Edits to a minibinder against a hemerythrin domain protein

A histidine, able both to pack with its ring and to form hydrogen bonds, sat on one helix of the binding site, among leucines, alanines and acidic side chains. The target was a hemerythrin domain-containing protein from unclassified Gemmatimonadota, and the binder was a helical miniprotein of 64 residues. Every structure and effect on binding described here was computed, not measured.

Target sequence: MKRHRKAPPKGRGVPRISEQHQELRHALELIDATEDLTRLVPLLQGLRGDLAAHFADEEGEDGLAQAVGPAAPHHLRRLEALLAEHAQLLASLDDVIERGDALLDGSVKQVVDDARALTRRLARHEAAETALLTDAVYSDIGGG

Starting binder: MREFFRSLAVVAADMSPKEAYNMLDMLEKRGGGSPRYRRTISAAKRAAKKGDKSAVIRILEKAA

The predicted pose of the binder on its target:
């Protein structure tokens, strides 16, 4: 019966990295489903931190090189290409976050602020009309 | 996933309990991840189902 645990392979970090991939996939799916920029930017910021930590784990001593090199050395070029992509992915993510922040601080915030200023102006205008009508109607009581 | 949990707490603060529940249910349905990750999402989802948004935020922040 093959119920006894075998000695773990040299890829000690593989279970942790695999769990991280699963968790990151969840984050990516949520981000893909997020339409609201005010929610999207914070989610991307959280992703950025966790992705950087995940890439560091993959690049480190118990990472992908240790798992791949001993077991499948013919895949080393593929591994190198993937690891080289990490910096590019983080830079792209930083660019998206920066552009999102700028939009929230600029165009979106400006539109929201302008709309609030307009609603206050409209409310004051309506109140002034009501006051004028009240004054005109009740001041014309005549005998009074 | 510490940063992610912080971000979930931030976005949940501006959601209704129903919106927060739907978000957490989506995350839970995939399965996988560490036991700590799964327990955190499941606990936050249960709090959202009860309408207890403060508990949702607290659970996510504690796990961050």
């Amino acid at each position: 019966m093959k119920r006894h645990r075998k000695a773990p392979p040299k890829g000690r970090g593989v279970p942790r990295i695999s769990e991280q991939h699963q968790e990151l996939r969840h984050a990516l799916e949520l981000i893909d489903a997020t339409e609201d920029l005010t929610r999207l930017v914070p989610l991307l910021q959280g992703l950025r931190g966790d992705l950087a930590a995940h890439f560091a784990d993959e690049e480190g001593e118990d990472g992908l090189a240790q798992a791949v090199g001993p077991a499948a050395p013919h895949h080393l070029r593929r591994l190198e290409a993937l690891l080289a992509e990490h910096a590019q992915l983080l830079a792209s993510l930083d660019d998206v976050i920066e552009r999102g922040d700028a939009l929230l601080d600029g165009s979106v915030k400006q539109v929201v602020d302008d709309a609030r200023a307009l609603t206050r102006r409209l409310a004051r205008h309506e109140a002034a009309e009501t006051a004028l009508l009240t004054d005109a109607v009740y001041s014309d009581i005549g005998g009074g | 996933m510490r940063e992610f949990f912080r971000s979930l707490a931030v976005v949940a603060a501006d959601m209704s309990p129903k919106e927060a529940y739907n978000m957490l249910d989506m995350l839970e349905k995939r399965g996988g991840g560490s036991p700590r990750y799964r327990r955190t999402i499941s606990a936050a989802k249960r709090a959202a189902k009860k309408g207890d948004k403060s508990a949702v935020i607290r659970i996510l922040e504690k796990a961050a």

The binder's first helix lay along target R39, P42, L43, G46 and D50. Its second helix, the following loop and the start of its third helix covered the target from Q22 to A33, including the histidine, H26. Each mutant was made by editing the running best binder and was compared with it.

The first mutant, G32->F + G33->A, changed two loop glycines. G32 grazed target Q22 and H26, and G33 made a backbone hydrogen bond to Q22. It ranked far lower. F32 lay against target E23 and H26, and A33 against target E19, but the Q22 bond was gone, as was binder L27's backbone bond to H26. The added bulk probably distorted the loop.

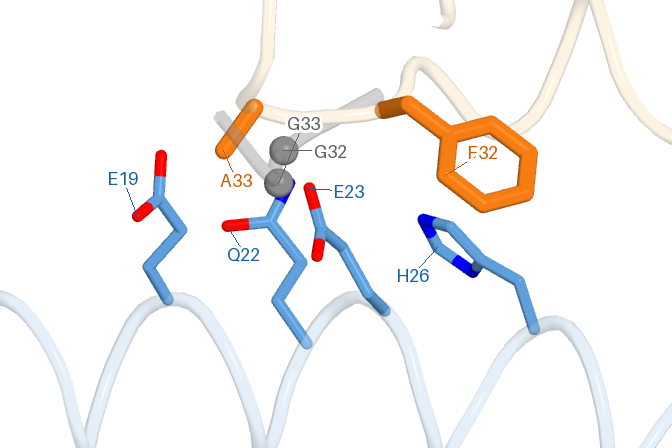
Binder edits G32->F + G33->A are shown near target E19, Q22, E23 and H26, with old side chains gray, new ones orange and target residues blue. Each close-up shows one of several predicted models, with close polar atoms joined by dashes; a bond that most other predictions lack is treated as absent in the text.

Y37->T replaced a third-helix tyrosine that rested on target E23 and H26 and hydrogen-bonded to H26. Predicted affinity fell sharply. No reliable binding arrangement emerged, perhaps because threonine kept a hydroxyl but lacked the ring's reach and packing surface.

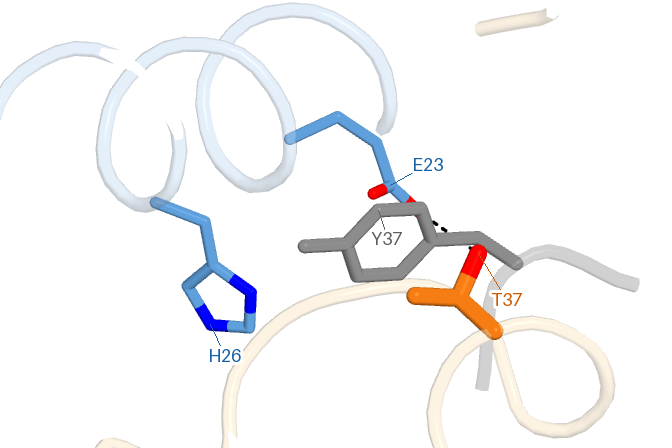
Binder Y37->T is shown with target E23 and H26.

In V11->T + L27->F, the first-helix valine had touched target R39, P42 and L43, while the second-helix leucine had packed against target H26 and L30. The calculation strongly disfavored the pair and could not place it with confidence. A hydroxyl in a largely nonpolar contact or a ring too bulky for the leucine's space could have been responsible.

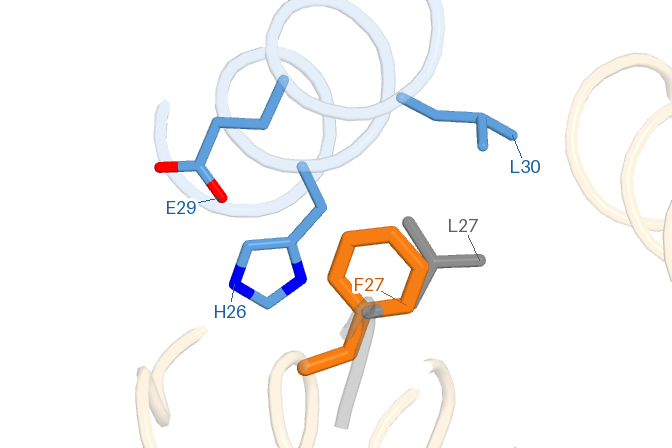
Binder L27->F is shown with target H26, E29 and L30.

L8->R + L27->Y + G33->A altered a first-helix leucine that brushed target L30 and L43, the leucine on H26 and L30, and the glycine bonded to Q22. This mutant ranked much lower, and its position on the target was uncertain. A charge near the target's leucines and crowding at binder position 27 were both plausible causes.

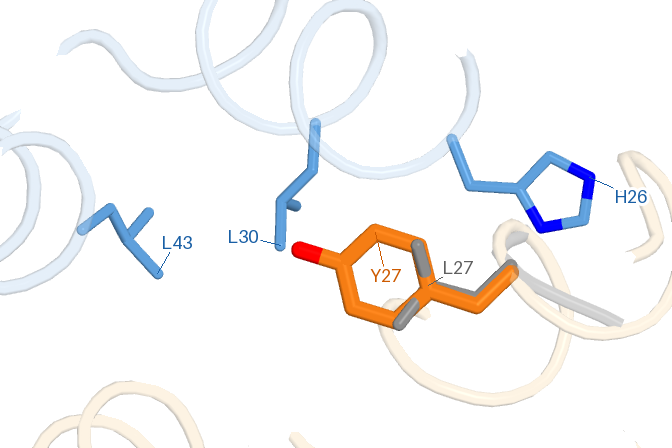
Binder L27->Y is laid onto the earlier design's pose, beside target H26, L30 and L43.

L27->K changed only the leucine on target H26 and L30. Predicted affinity dropped steeply, with no dependable model of the complex. That nonpolar contact seemed to tolerate a charged side chain poorly.

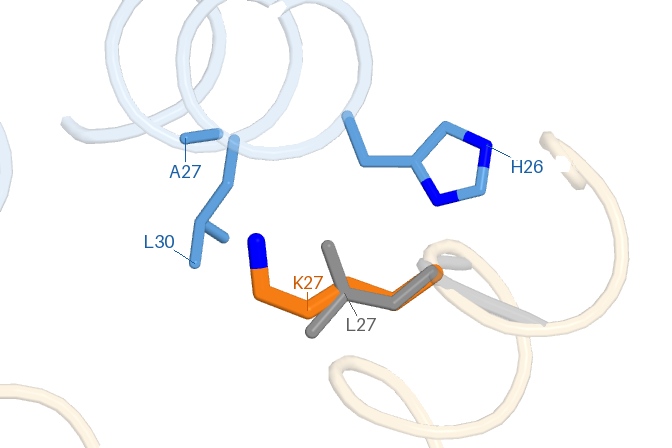
Binder L27->K is overlaid on the earlier design's pose, near target H26, A27 and L30.

V10->Y + M23->K + Y37->S spanned three binder helices, where V10 met target P42, M23 met L30, and Y37 met E23 and H26. It was heavily disfavored by the calculation, and no clear pose was found. Removing the tyrosine ring at position 37 may have been enough, as with threonine, though lysine beside target L30 could also have hurt.

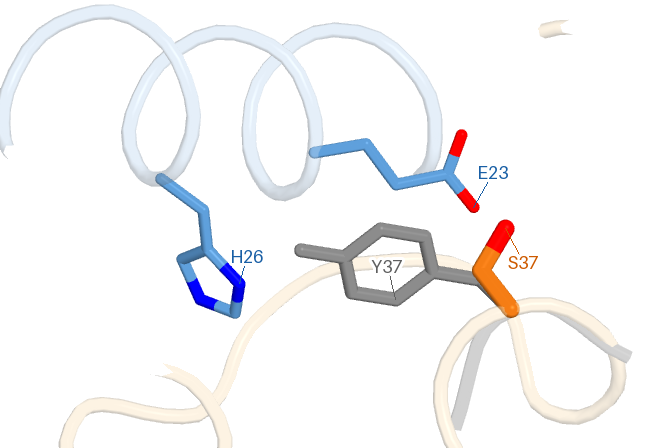
Binder Y37->S is laid onto the earlier design's pose, with target E23 and H26.

E19->R reversed the charge of a second-helix binder glutamate that formed a salt bridge with target R39. The mutant ranked far lower. The new arginine sat close to R39, so repulsion had probably replaced attraction.

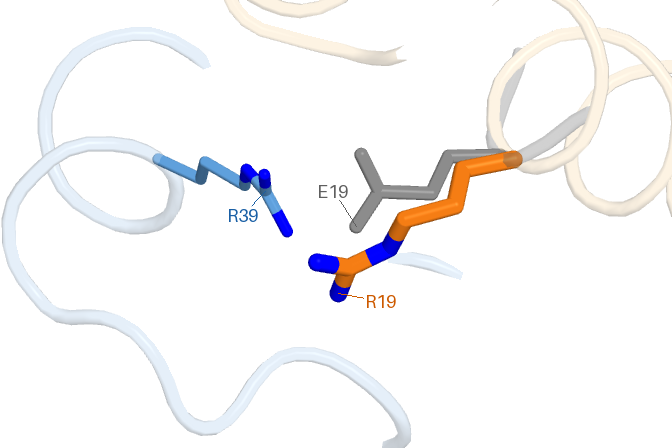
Binder E19->R is shown with target R39.

R2->P + S7->G edited the first helix. R2 made a backbone hydrogen bond to target D50, and S7 bonded to the backbone of target P42 and G46 while touching L43. Predicted affinity rose, and this became the running best. Both new residues only skimmed the target, but binder M1 gained contact with target L24, and binder F4 with target G46. Glycine may have let the helix settle closer, and proline often suits a helix's first turn, but neither edit was tested alone.

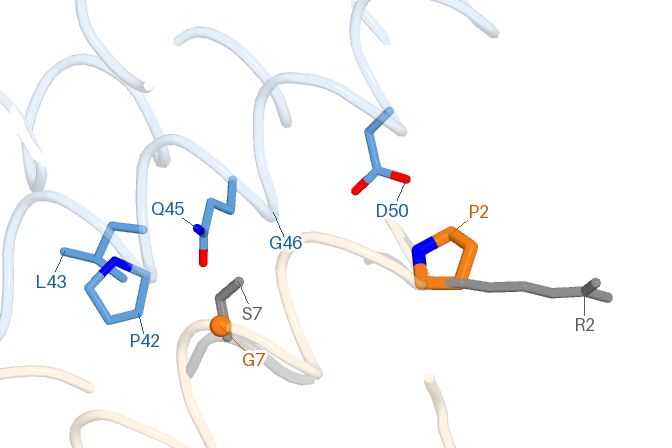
Binder R2->P + S7->G is shown with target P42, L43, Q45, G46 and D50.

F4->E replaced a first-helix phenylalanine that lay among target A27, L30, L43 and G46, with a backbone bond to D50. The calculation strongly disfavored it and gave no trustworthy pose. Burying a carboxylate in this nonpolar patch, near an aspartate, was probably costly.

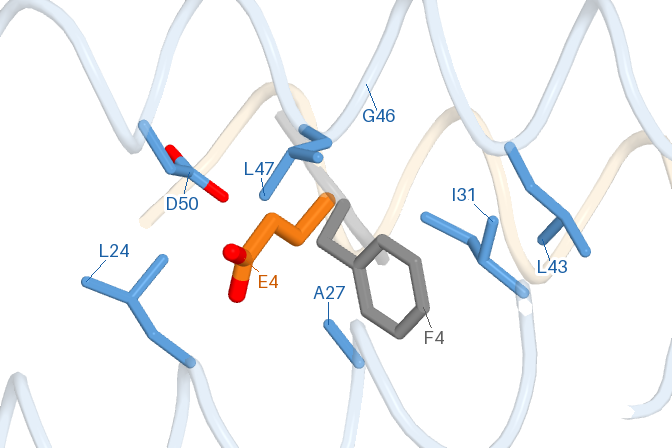
Binder F4->E is overlaid on the earlier design's pose, among target L24, A27, I31, L43, G46, L47 and D50.

M1->N + E19->W + M23->S changed the terminal methionine on target E23, L24 and D50, the glutamate paired with R39, and the methionine on L30. Predicted affinity fell a long way, and the binder could not be placed reliably. Two nonpolar side chains and the salt-bridging acid went together, so the blame could not be divided.

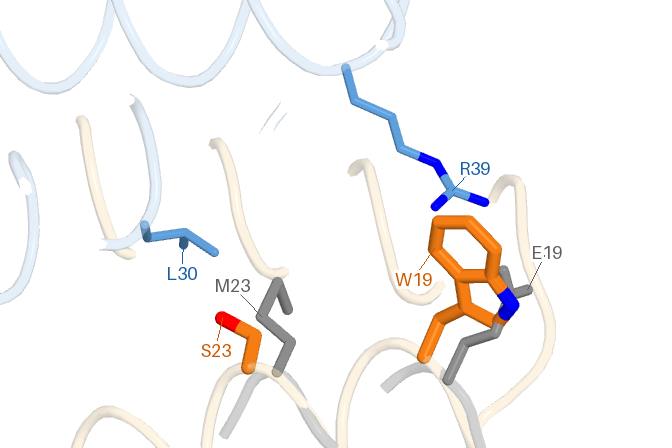
Binder E19->W + M23->S is laid onto the earlier design's pose, with target L30 and R39.

In D14->S + I57->V, the first-helix aspartate had only grazed target R39, and the fourth-helix isoleucine had no steady target contact. The ranking was about the same, and neither edit was kept. The new residues were just as peripheral, which probably explained the indifference, although binder F4 lost contact with target L30.

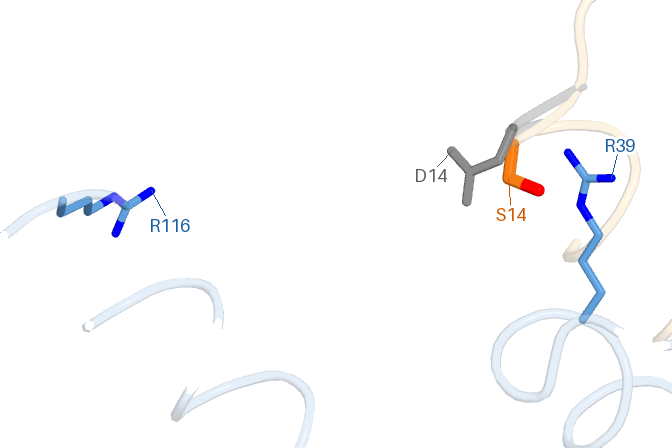
Binder D14->S is shown with target R39 and R116.

R30->Q replaced a loop arginine that leaned on target H26 and E29 and formed a salt bridge with E29. Predicted affinity hardly moved, and the running best stood. Glutamine still packed against both residues, suggesting that the charge pair was dispensable.

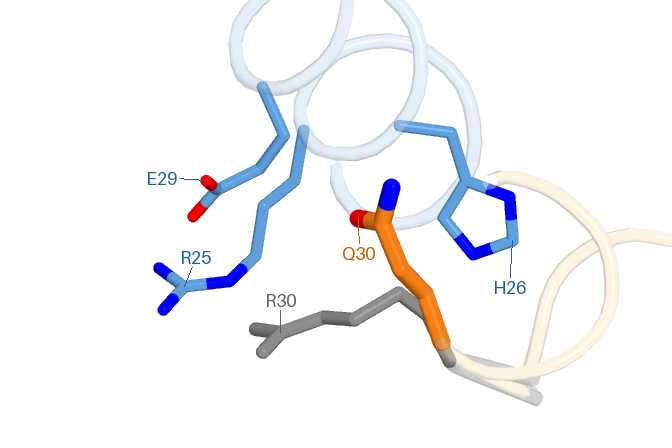
Binder R30->Q is shown with target R25, H26 and E29.

E3->N + V10->I + V11->A ran along the first helix. E3 lay against target G46, G49 and D50, with a backbone bond to D50. V10 touched P42, and V11 touched R39, P42 and L43. The mutant ranked higher and became the running best. N3 added a hydrogen bond to target D50, I10 stayed on P42, and A11 kept R39 and L43. Binder L8 now packed against target L43, and binder D14 gained a backbone bond to R39 while nearing target D36. Removing an acid beside D50 and a closer fit at position 11 may both have helped, though no edit was isolated.

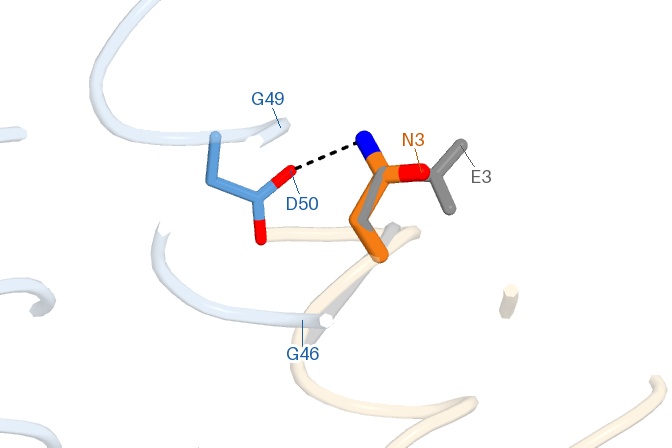
Binder E3->N is shown with target G46, G49 and D50.

D14->S + R30->Q revisited two charged residues. D14 now had a salt bridge with target R39 and R30 had one with target E29, but each also sat near a like charge, target D36 and R25 respectively. The calculation showed no clear preference, and the edits were dropped. S14 hydrogen-bonded to R39 and Q30 to E29, so these bonds and reduced repulsion may have offset the lost bridges.

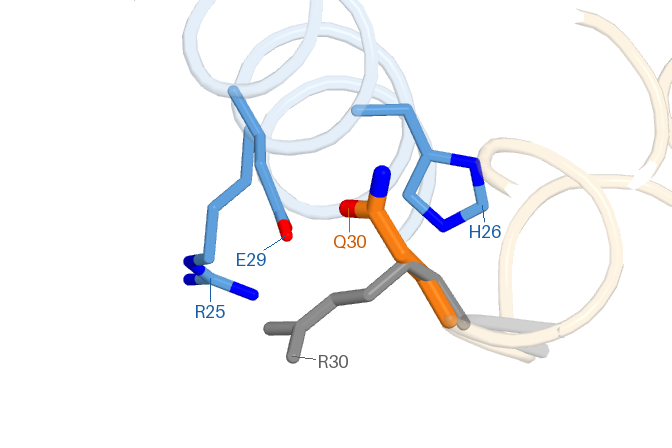
Binder R30->Q is drawn beside target R25, H26 and E29.

F4->D + I10->S replaced the ring on target A27 and L43 and the isoleucine on P42. It ranked far lower, with no convincing pose. As with glutamate, an acid at position 4 probably did not suit the nonpolar patch, though the serine may have contributed.

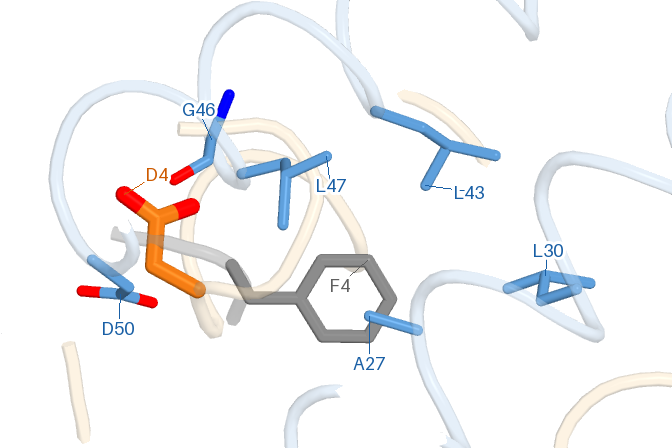
Binder F4->D is laid onto the earlier design's pose, among target A27, L30, L43, G46, L47 and D50.

G31->P changed a loop glycine with a backbone hydrogen bond to target H26. The calculation favored it, and it was carried forward. Proline retained the bond, and binder S34 gained contact with target E19. The contacts changed too little to explain much, but proline may have stiffened the loop in a useful shape.

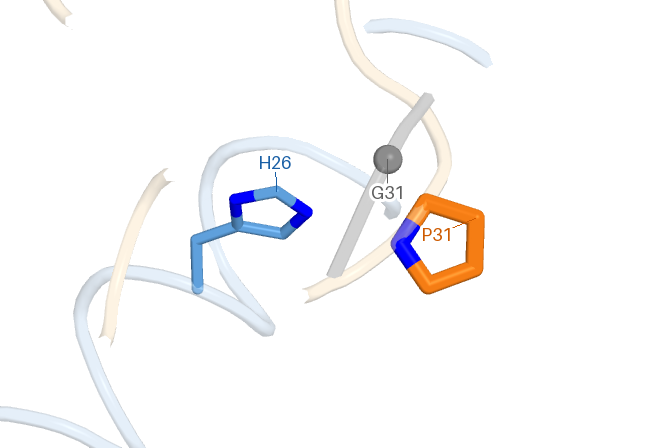
Binder G31->P is shown with target H26.

That mutant was the best overall and ranked far higher than the start, with a confidently predicted interface. It carried R2->P + E3->N + S7->G + V10->I + V11->A + G31->P.

Final binder: MPNFFRGLAIAAADMSPKEAYNMLDMLEKRPGGSPRYRRTISAAKRAAKKGDKSAVIRILEKAA

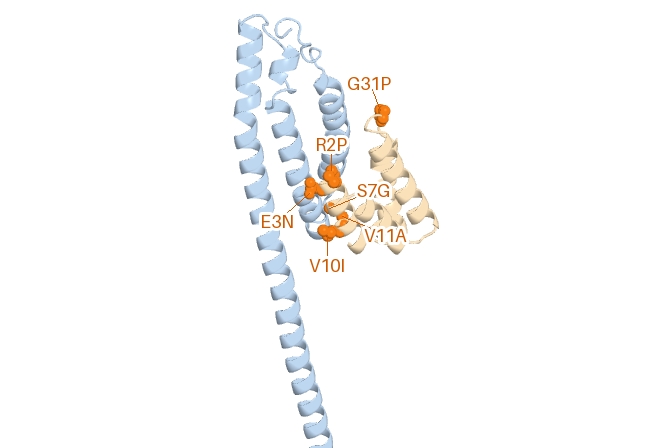
The final complex is shown with the target pale blue, the binder pale orange and side chains that differ from the start as orange spheres.

The predictions favored a binder with F4 on the nonpolar patch at target A27 and L43, L27 on target H26 and L30, Y37 against target E23 and H26, and an acid at position 19 facing target R39. Along the first helix they favored, as groups, P2 with G7, and a neutral N3 beside target D50 with I10 and a small A11. In the loop they favored proline at 31, while positions 14 and 30 accepted neutral polar side chains. They disfavored an acid at binder position 4, lysine at 27, arginine at 19, a short side chain at 37, and enlarging glycines 32 and 33 together. Aromatic rings at 27 and polar residues at 23 also ranked far lower, but were only seen alongside other edits.